Side-chain substitutions in a minibinder against a thioesterase-like domain

A lone phenylalanine, set on a β-strand among mostly charged and aliphatic neighbours, was the most distinctive residue of this site. The target was a fluoroacetyl-CoA-specific thioesterase-like domain-containing protein from Actinomycetota, and the binder was an 87-residue helical miniprotein.

Target sequence: MSIETGVTATLARTVGDEHCTTRGQYDIFSTPNLVLLIEEAAIEALAPHLAADQDSVGSRVDVSHVAPTLKGQQVTAVATVTGVDRRRVTFEVEISDDVEVIGRATHERFVVDVPKLEARLAEKREGLT

Starting binder sequence: SVLLALKDLAERNIKVLETAREKGLSDEEFDKLLDEAIGDFVSKNISQLGEIGSQPIYDKLSEWAVKAYKEGDEGAEEKLKEFVESV

A model of the two together, with the target as the first chain:
């Protein structure tokens, strides 16, 4: 992996019905979908820097959802790598709509080797049966 | 526990140091061996990564291994061993 501090990605999304919760007469962008956007932006930032047999898993999200966004608006997340320690990657994410900043987050992901992850998951799957 | 997982990571790093010294690995070969050991640790402990990553000591364990091997820093190796003994 070739990840360094300052690696960034920008991810934009138009707020549709599937992204909203209803409050009175308004449909507004939900906090769970804000968290999904945060994770997706961080994944986009990492993807060009991972080997073909690598991926990442999220381990922490700390988010403040500080302003509402209406259905039909555009939301934009900017994820920036702020720390790298071998397999651990830390992000700061700022999220805005058309009008204002709507959220800020820190996010942590671990880079994993897909074959080793699959072996560990197969062990867990076997324990279910 | 998280501390037992971090002890395991420190023990893995000590084994990497011992293997690298015995085989006379280059710095690049050492980095590959250390990365493999950390990758195995991450996969083994996937259910605890959030808590492991929040521990200030996590960053130090790999830093101490690198300093011990690449810089001959005996104090860094001693800190690794002291951590293992403290848990």
């Amino acid at each position: 992996m070739s990840i360094e501090t300052g690696v960034t990605a920008t991810l934009a999304r138009t707020v549709g019905d599937e992204h909203c919760t209803t409050r009175g007469q308004y449909d507004i962008f939900s906090t769970p979908n804000l968290v999904l956007l945060i994770e997706e932006a961080a994944i986009e930032a990492l993807a060009p820097h991972l080997a073909a047999d690598q991926d990442s898993v999220g381990s922490r999200v700390d988010v403040s959802h500080v302003a509402p966004t209406l259905k039909g608006q555009q939301v934009t997340a900017v994820a920036t790598v702020t720390g790298v320690d071998r397999r651990r990657v830390t992000f700061e994410v700022e999220i805005s709509d058309d009008v204002e900043v709507i959220g800020r987050a820190t996010h942590e992901r671990f880079v994993v080797d897909v074959p080793k992850l699959e072996a560990r998951l197969a062990e867990k799957r076997e324990g279910l049966t | 526990s998280v501390l037992l997982a971090l002890k395991d990571l420190a023990e893995r790093n000590i084994k990497v140091l011992e293997t690298a010294r015995e085989k006379g690995l280059s710095d690049e070969e050492f980095d590959k061996l250390l990365d493999e050991a950390i990758g195995d640790f991450v996969s083994k402990n996937i259910s605890q990564l959030g808590e492991i990553g929040s521990q200030p000591i996590y960053d130090k364990l790999s830093e101490w291994a690198v300093k011990a091997y690449k810089e001959g820093d005996e104090g860094a190796e001693e800190k690794l061993k002291e951590f293992v003994e403290s848990v």

Every structure and outcome here reflects how a prediction model saw the interface, and none was measured in a lab. Each candidate was made from, and compared with, the parent, meaning the best design up to that point.

1. Val42→Leu lengthened a side chain on the binder's helix 2 that rested against target Arg87 and Phe110. Set against the parent, this variant was predicted to be a weaker binder. Leucine reached the same two residues, while binder Ser54 lost touch with target Arg60. The extra bulk may have nudged the binder out of position.

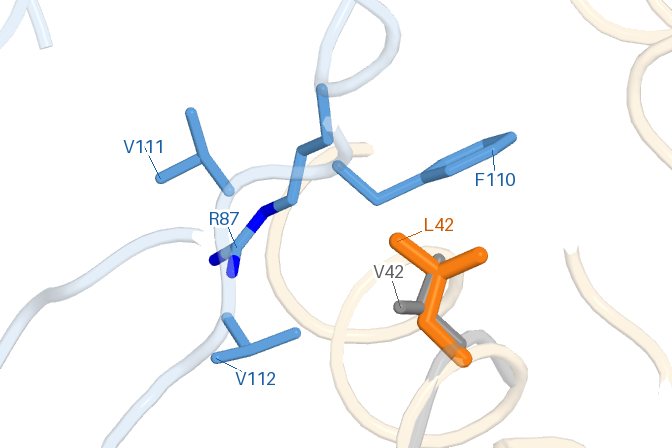
Val42→Leu beside target Arg87 and Phe110, with the old side chain in gray, the new one in orange and target residues in blue. The close-ups each come from a single predicted structure, whose polar contacts are dashed; the discussion ignores those that don't recur across predictions.

2. Gly53→Leu added a side chain on helix 3, where the glycine backbone had hydrogen-bonded to target Arg88. Predicted binding deteriorated sharply. The binder could not be placed reliably, so there were no contacts to read, but leucine was plausibly too large for a spot so close to the target's strands.

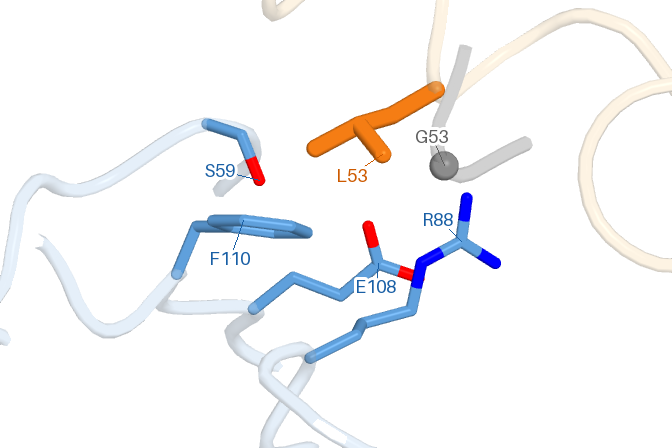
Gly53→Leu with target Ser59, Arg88, Glu108 and Phe110.

3. Gly53→Ala put just a methyl group on the same backbone next to target Arg88. It was predicted to be neutral for binding. Alanine touched target Arg88 and Phe110, but binder Ser54 and Asp59 lost their packing against target Arg60 and Asp85, respectively. The gains and losses may have cancelled.

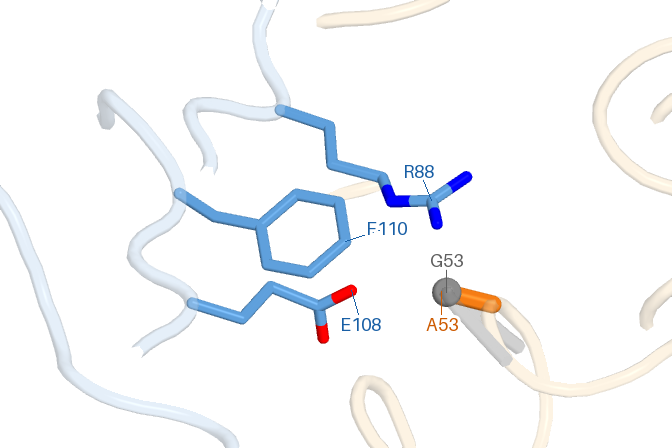
Gly53→Ala near target Arg88, Glu108 and Phe110.

4. Gly53→Gln offered a long polar side chain at that same Arg88 contact. This candidate was modelled as binding more loosely. No trustworthy arrangement of the complex emerged, and as with leucine, size was the likely problem.

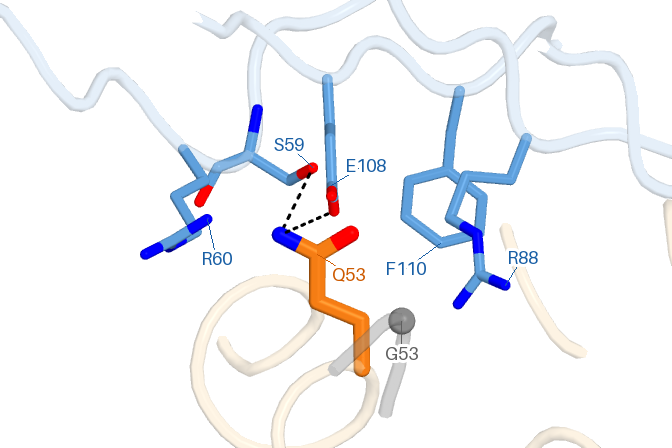
Gly53→Gln amid target Arg60, Arg88, Glu108 and Phe110.

5. Tyr58→Glu replaced a helix 4 ring that lay against target Arg88. The variant was a weaker predicted binder than the parent. Glutamate formed a salt bridge with Arg88 but also sat near target Asp85. Repulsion there, together with the loss of the ring, probably outweighed the new ion pair.

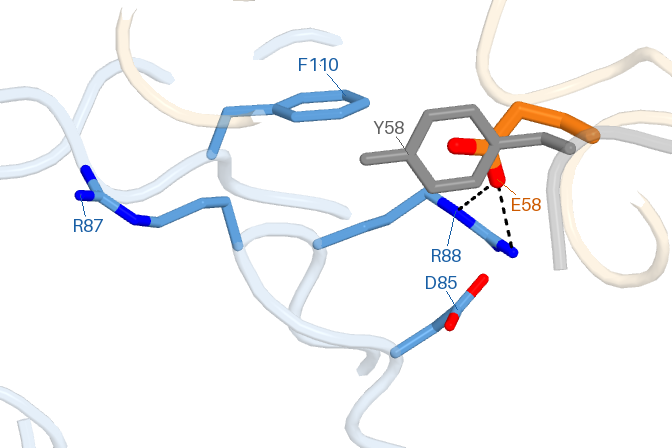
Tyr58→Glu beside target Asp85 and Arg88.

6. Tyr58→Phe removed only the hydroxyl from the ring facing target Arg88. Computed binding remained comparable, and tyrosine stayed. The new ring touched target Arg88 and Phe110, while binder Asp59 lost its packing against target Asp85. Read alongside the glutamate result, this suggested that the ring mattered more than its hydroxyl.

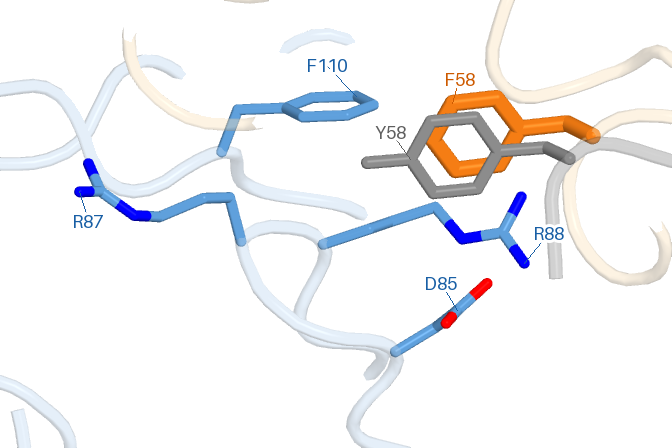
Tyr58→Phe with target Asp85, Arg88 and Phe110.

7. Gly53→Ser placed a small hydroxyl-bearing side chain where only the backbone had engaged target Arg88. It was predicted to benefit binding and entered the parent. Serine hydrogen-bonded to target Glu108 and touched Phe110, probably supplying a polar partner while still fitting the gap. Elsewhere, binder Ser62 met target Arg86, while binder Asp31, Ser54 and Tyr58 lost their respective contacts with target Arg86, Arg60 and Arg88.

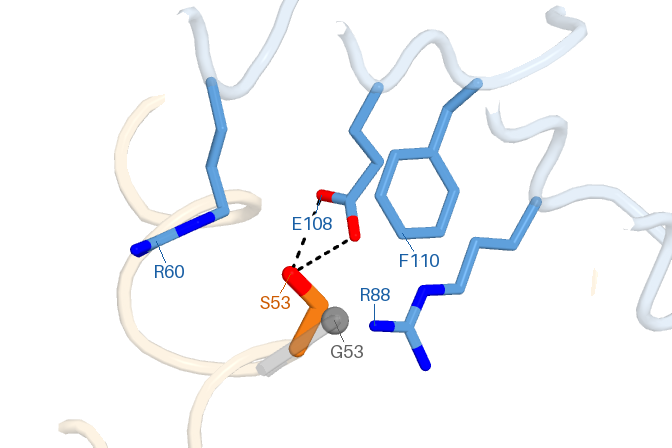
Gly53→Ser among target Arg88, Glu108 and Phe110.

8. Gly50→Leu enlarged a helix 3 residue that only grazed target Ser59, Arg60 and Glu108. This candidate was expected to bind far more loosely. Leucine leaned on Arg60 and binder Asp35 gained a backbone hydrogen bond with target Arg87, but the bond from binder Ser53 to Glu108 vanished. Binder Ile46 and Ser62 also left target Leu117 and Arg86, as though the leucine had wedged the surfaces apart.

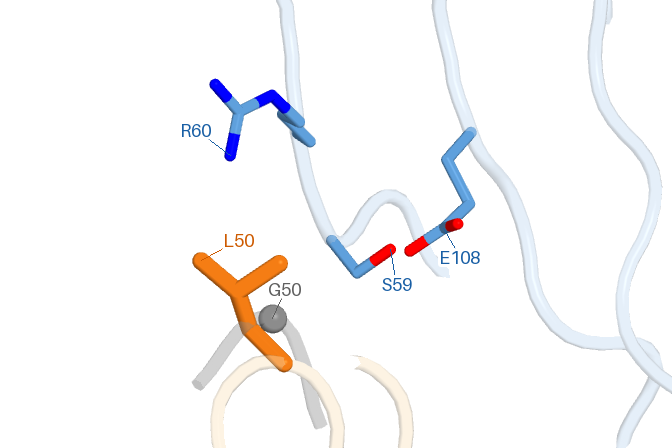
Gly50→Leu opposite target Ser59, Arg60 and Glu108.

9. Ile46→Glu put a charge on a binder loop residue that touched target Val57 and Leu117. The variant was predicted to be an equivalent binder, and isoleucine stayed. Glutamate kept only the Leu117 contact. A loop position may have let its methylene groups pack while the carboxylate stayed in water.

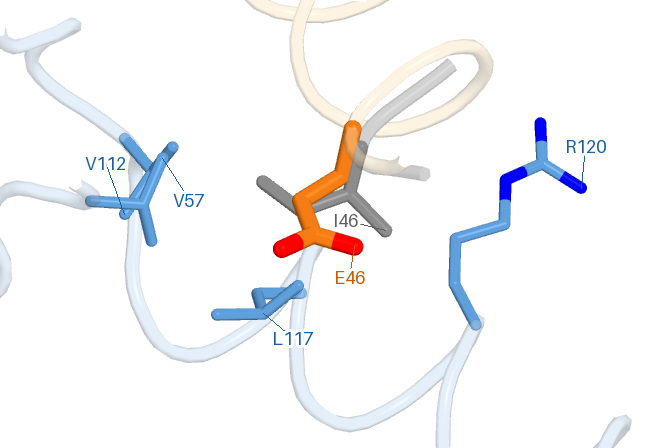
Ile46→Glu near target Val57, Leu117 and Arg120.

10. Ser53→Thr added a methyl group to the serine that bonded to target Glu108 and touched Phe110. Modelled binding deteriorated greatly. Threonine kept both interactions, and both it and binder Tyr58 rested against target Arg88, so the contacts did not explain the drop. A β-branched residue may have been awkward in this tight helical position.

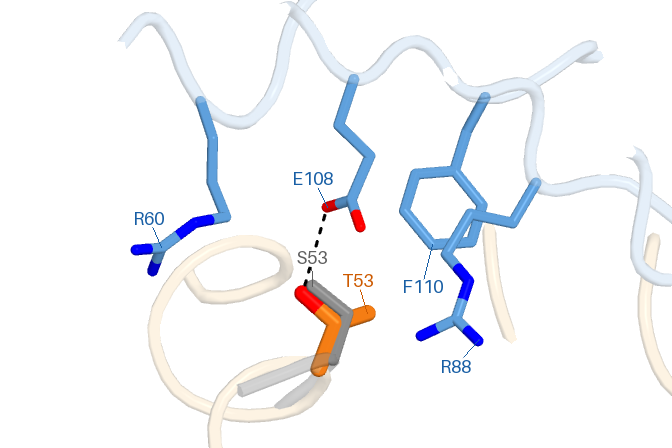
Ser53→Thr with target Arg88, Glu108 and Phe110.

11. Val42→Ser swapped the valine lying against target Phe110 for a smaller, polar residue. It was predicted to be highly detrimental to binding. The modelled complex was too uncertain to interpret, though losing nonpolar cover for the aromatic ring was a reasonable explanation.

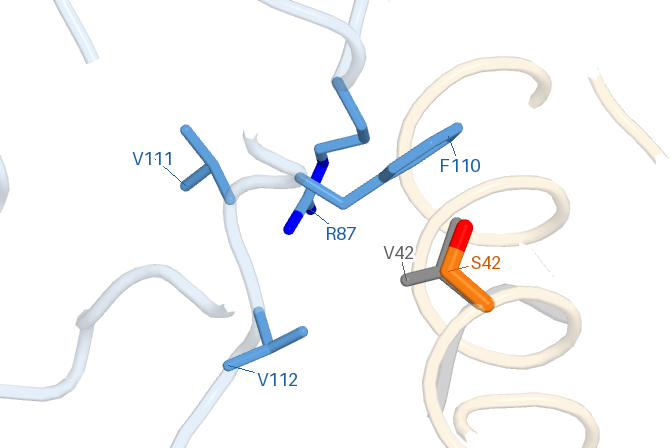
Val42→Ser beside target Arg87, Phe110 and Val112.

12. Leu34→Phe put a ring on helix 2, where the parent's leucine only brushed target Arg86. This candidate was computed to bind much more loosely. Phenylalanine settled against Arg86, and binder Tyr58 regained target Arg88. Those added contacts left the decline unexplained.

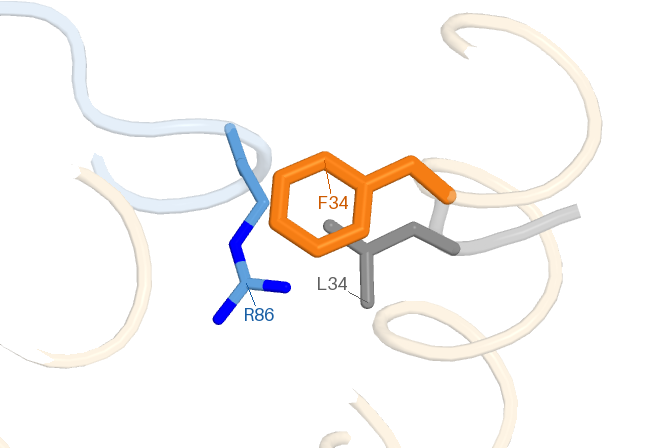
Leu34→Phe next to target Arg86.

13. Ser43→Val changed a helix 2 residue touching target Lys116 from polar to nonpolar. The variant was a stronger predicted binder and became the parent, retaining Ser53. Valine reached target Val112, Lys116, Leu117 and Arg120, although binder Ile46 gave up Leu117. It probably suited the greasy patch formed by the aliphatic residues and the hydrocarbon stems of lysine and arginine.

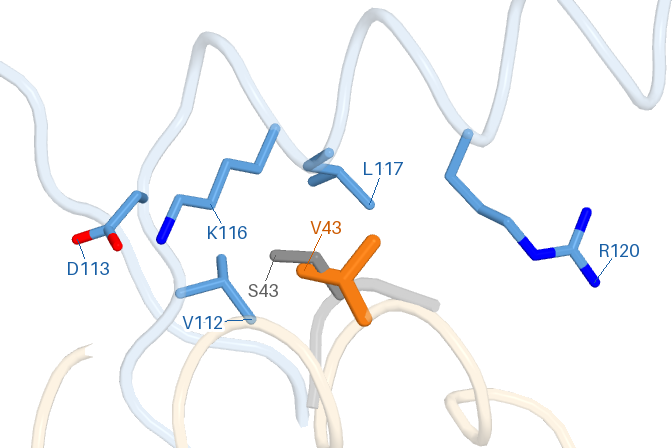
Ser43→Val among target Val112, Lys116, Leu117 and Arg120.

14. Gly50→Ser made a modest addition to the glycine skimming target Ser59, Arg60 and Glu108. Predicted binding deteriorated. The new side chain lay against target Ser59 without gaining a hydrogen bond. Together with the leucine result, this suggested that helix 3 passed too close to the target here to carry a side chain comfortably.

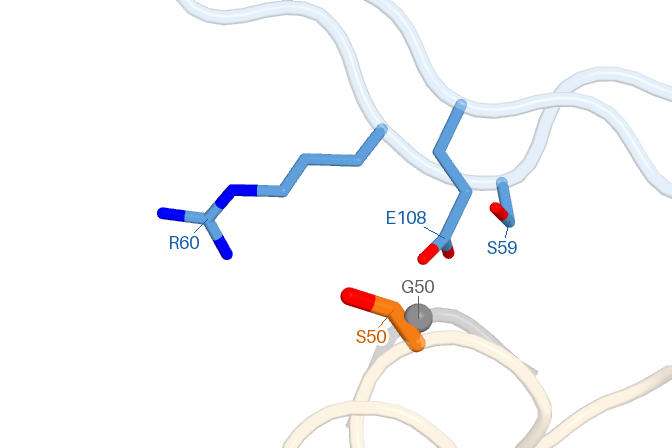
Gly50→Ser facing target Ser59, Arg60 and Glu108.

15. Gly39→Asp introduced an acid on helix 2, at a position in marginal contact with target Arg87. It was expected to be detrimental to binding. Aspartate formed a salt bridge with Arg87 but approached target Asp113. Binder Asp35 switched from Arg87 to target Arg86, which also gained binder Asp31 and Leu34 and lost Ser62, while binder Ile38 left Arg87. The new acid seemed to displace an existing pairing while adding repulsion.

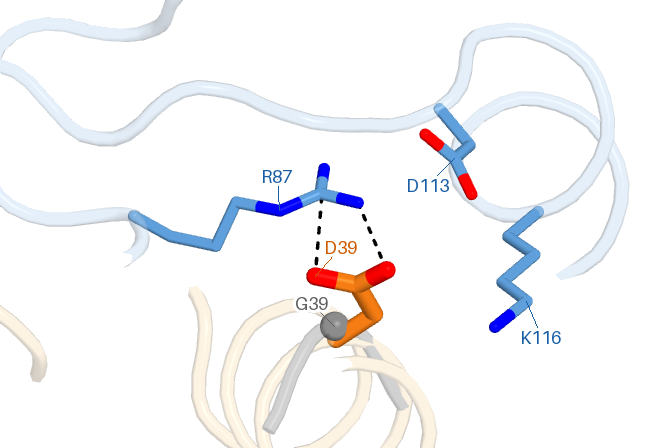
Gly39→Asp with target Arg87, Asp113 and Lys116.

16. Asp59→Asn neutralized a helix 4 residue that paired with target Arg88 but sat close to target Asp85. This candidate was modelled as binding much like the parent and was not kept. Asparagine hydrogen-bonded to Arg88, and target Arg86 exchanged binder Ser62 for Asp31 and Leu34. Relief from repulsion may have roughly paid for the lost salt bridge.

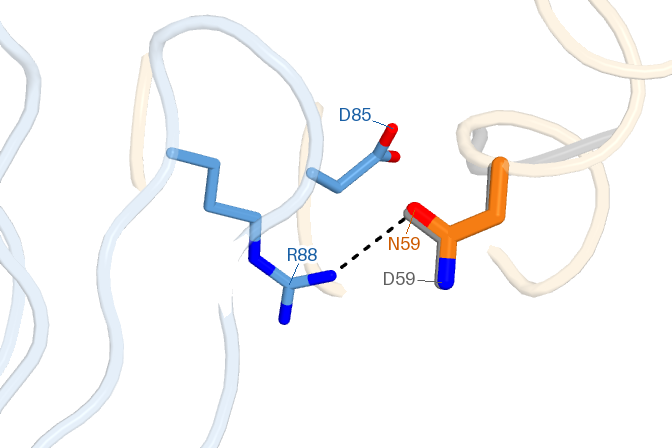
Asp59→Asn beside target Asp85 and Arg88.

17. Leu49→Lys put a charge in place of the helix 3 leucine resting on target Phe110. Against the parent, the variant was a far weaker predicted binder. Lysine touched target Val57, Ser59 and Phe110 and hydrogen-bonded to the backbone of Gly58. Those contacts probably could not repay the cost of partly burying a charge with no acidic partner.

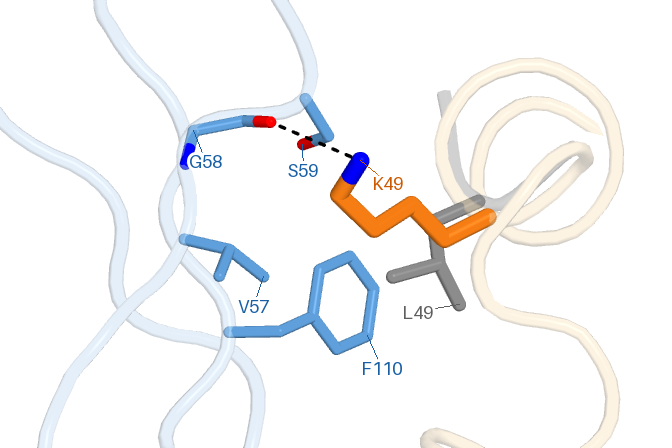
Leu49→Lys near target Val57, Gly58, Ser59 and Phe110.

18. Leu49→Tyr presented an aromatic ring where leucine had met target Phe110. Computed binding deteriorated severely. No dependable placement of the binder was found. The longer, rigid side chain presumably did not fit the space that leucine occupied.

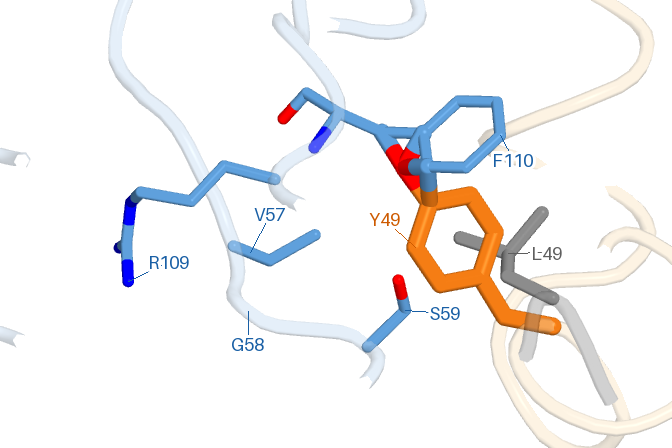
Leu49→Tyr with target Val57, Ser59 and Phe110.

19. Asp59→Ser shortened and neutralized the binder acid that lay near target Asp85 and formed a salt bridge with Arg88. It was predicted to benefit binding and was carried forward. Serine hydrogen-bonded to both residues. A hydroxyl can donate to an acid while accepting from an arginine, which may explain its edge over asparagine, whose amide engaged only Arg88. Target Arg86 also regained its salt bridge with binder Asp31, lost Ser62 and came near the like-charged binder Lys70.

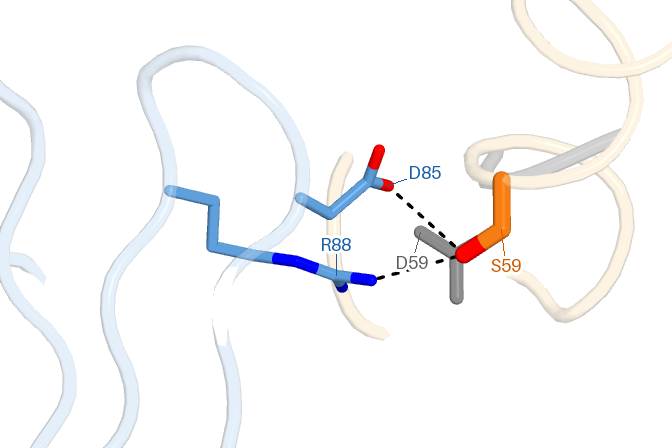
Asp59→Ser alongside target Asp85 and Arg88.

The best design overall was Ser43→Val/Gly53→Ser/Asp59→Ser. It was predicted to bind far better than the starting design, with a confidently modelled interface.

Final binder sequence: SVLLALKDLAERNIKVLETAREKGLSDEEFDKLLDEAIGDFVVKNISQLGEISSQPIYSKLSEWAVKAYKEGDEGAEEKLKEFVESV

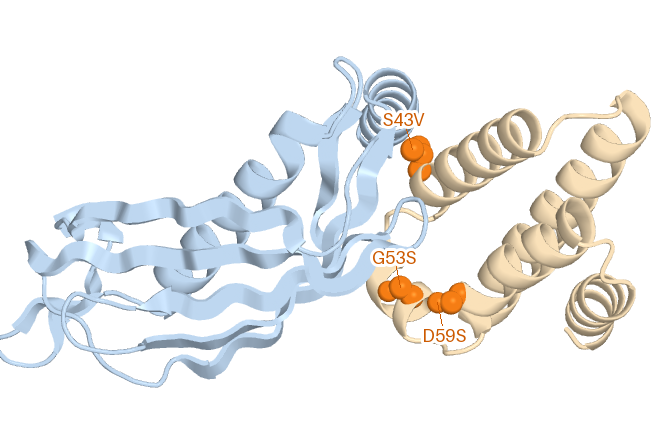
The whole final complex, with the target in pale blue, the binder in pale orange and the side chains of Ser43→Val/Gly53→Ser/Asp59→Ser as orange spheres.

For this target, the predictions favored a closely fitted aliphatic centre. Binder Val42 and Leu49 covered target Phe110, and Val43 lay against the target helix bearing Lys116, Leu117 and Arg120. Larger or more polar replacements at 42 and 49 fared worse, whereas loop position 46 tolerated glutamate. Where helix 3 crossed the target's strands, the preference was for very small residues: glycine at 50, and at 53 a serine able to reach target Glu108.

Around that centre, the predictions favored an aromatic ring at binder position 58 against target Arg88, and a small neutral hydroxyl at 59 linking target Asp85 and Arg88. The best design also paired binder Asp31 with target Arg86, Asp35 with Arg87, and Glu36 and Asp40 with Lys116, though these acids were never varied. The predictions argued against bulk at binder position 50, long or branched side chains at 53, phenylalanine at 34, lysine at 49, and acids at 39, 58 or 59, where reaching a target arginine also meant approaching a target aspartate.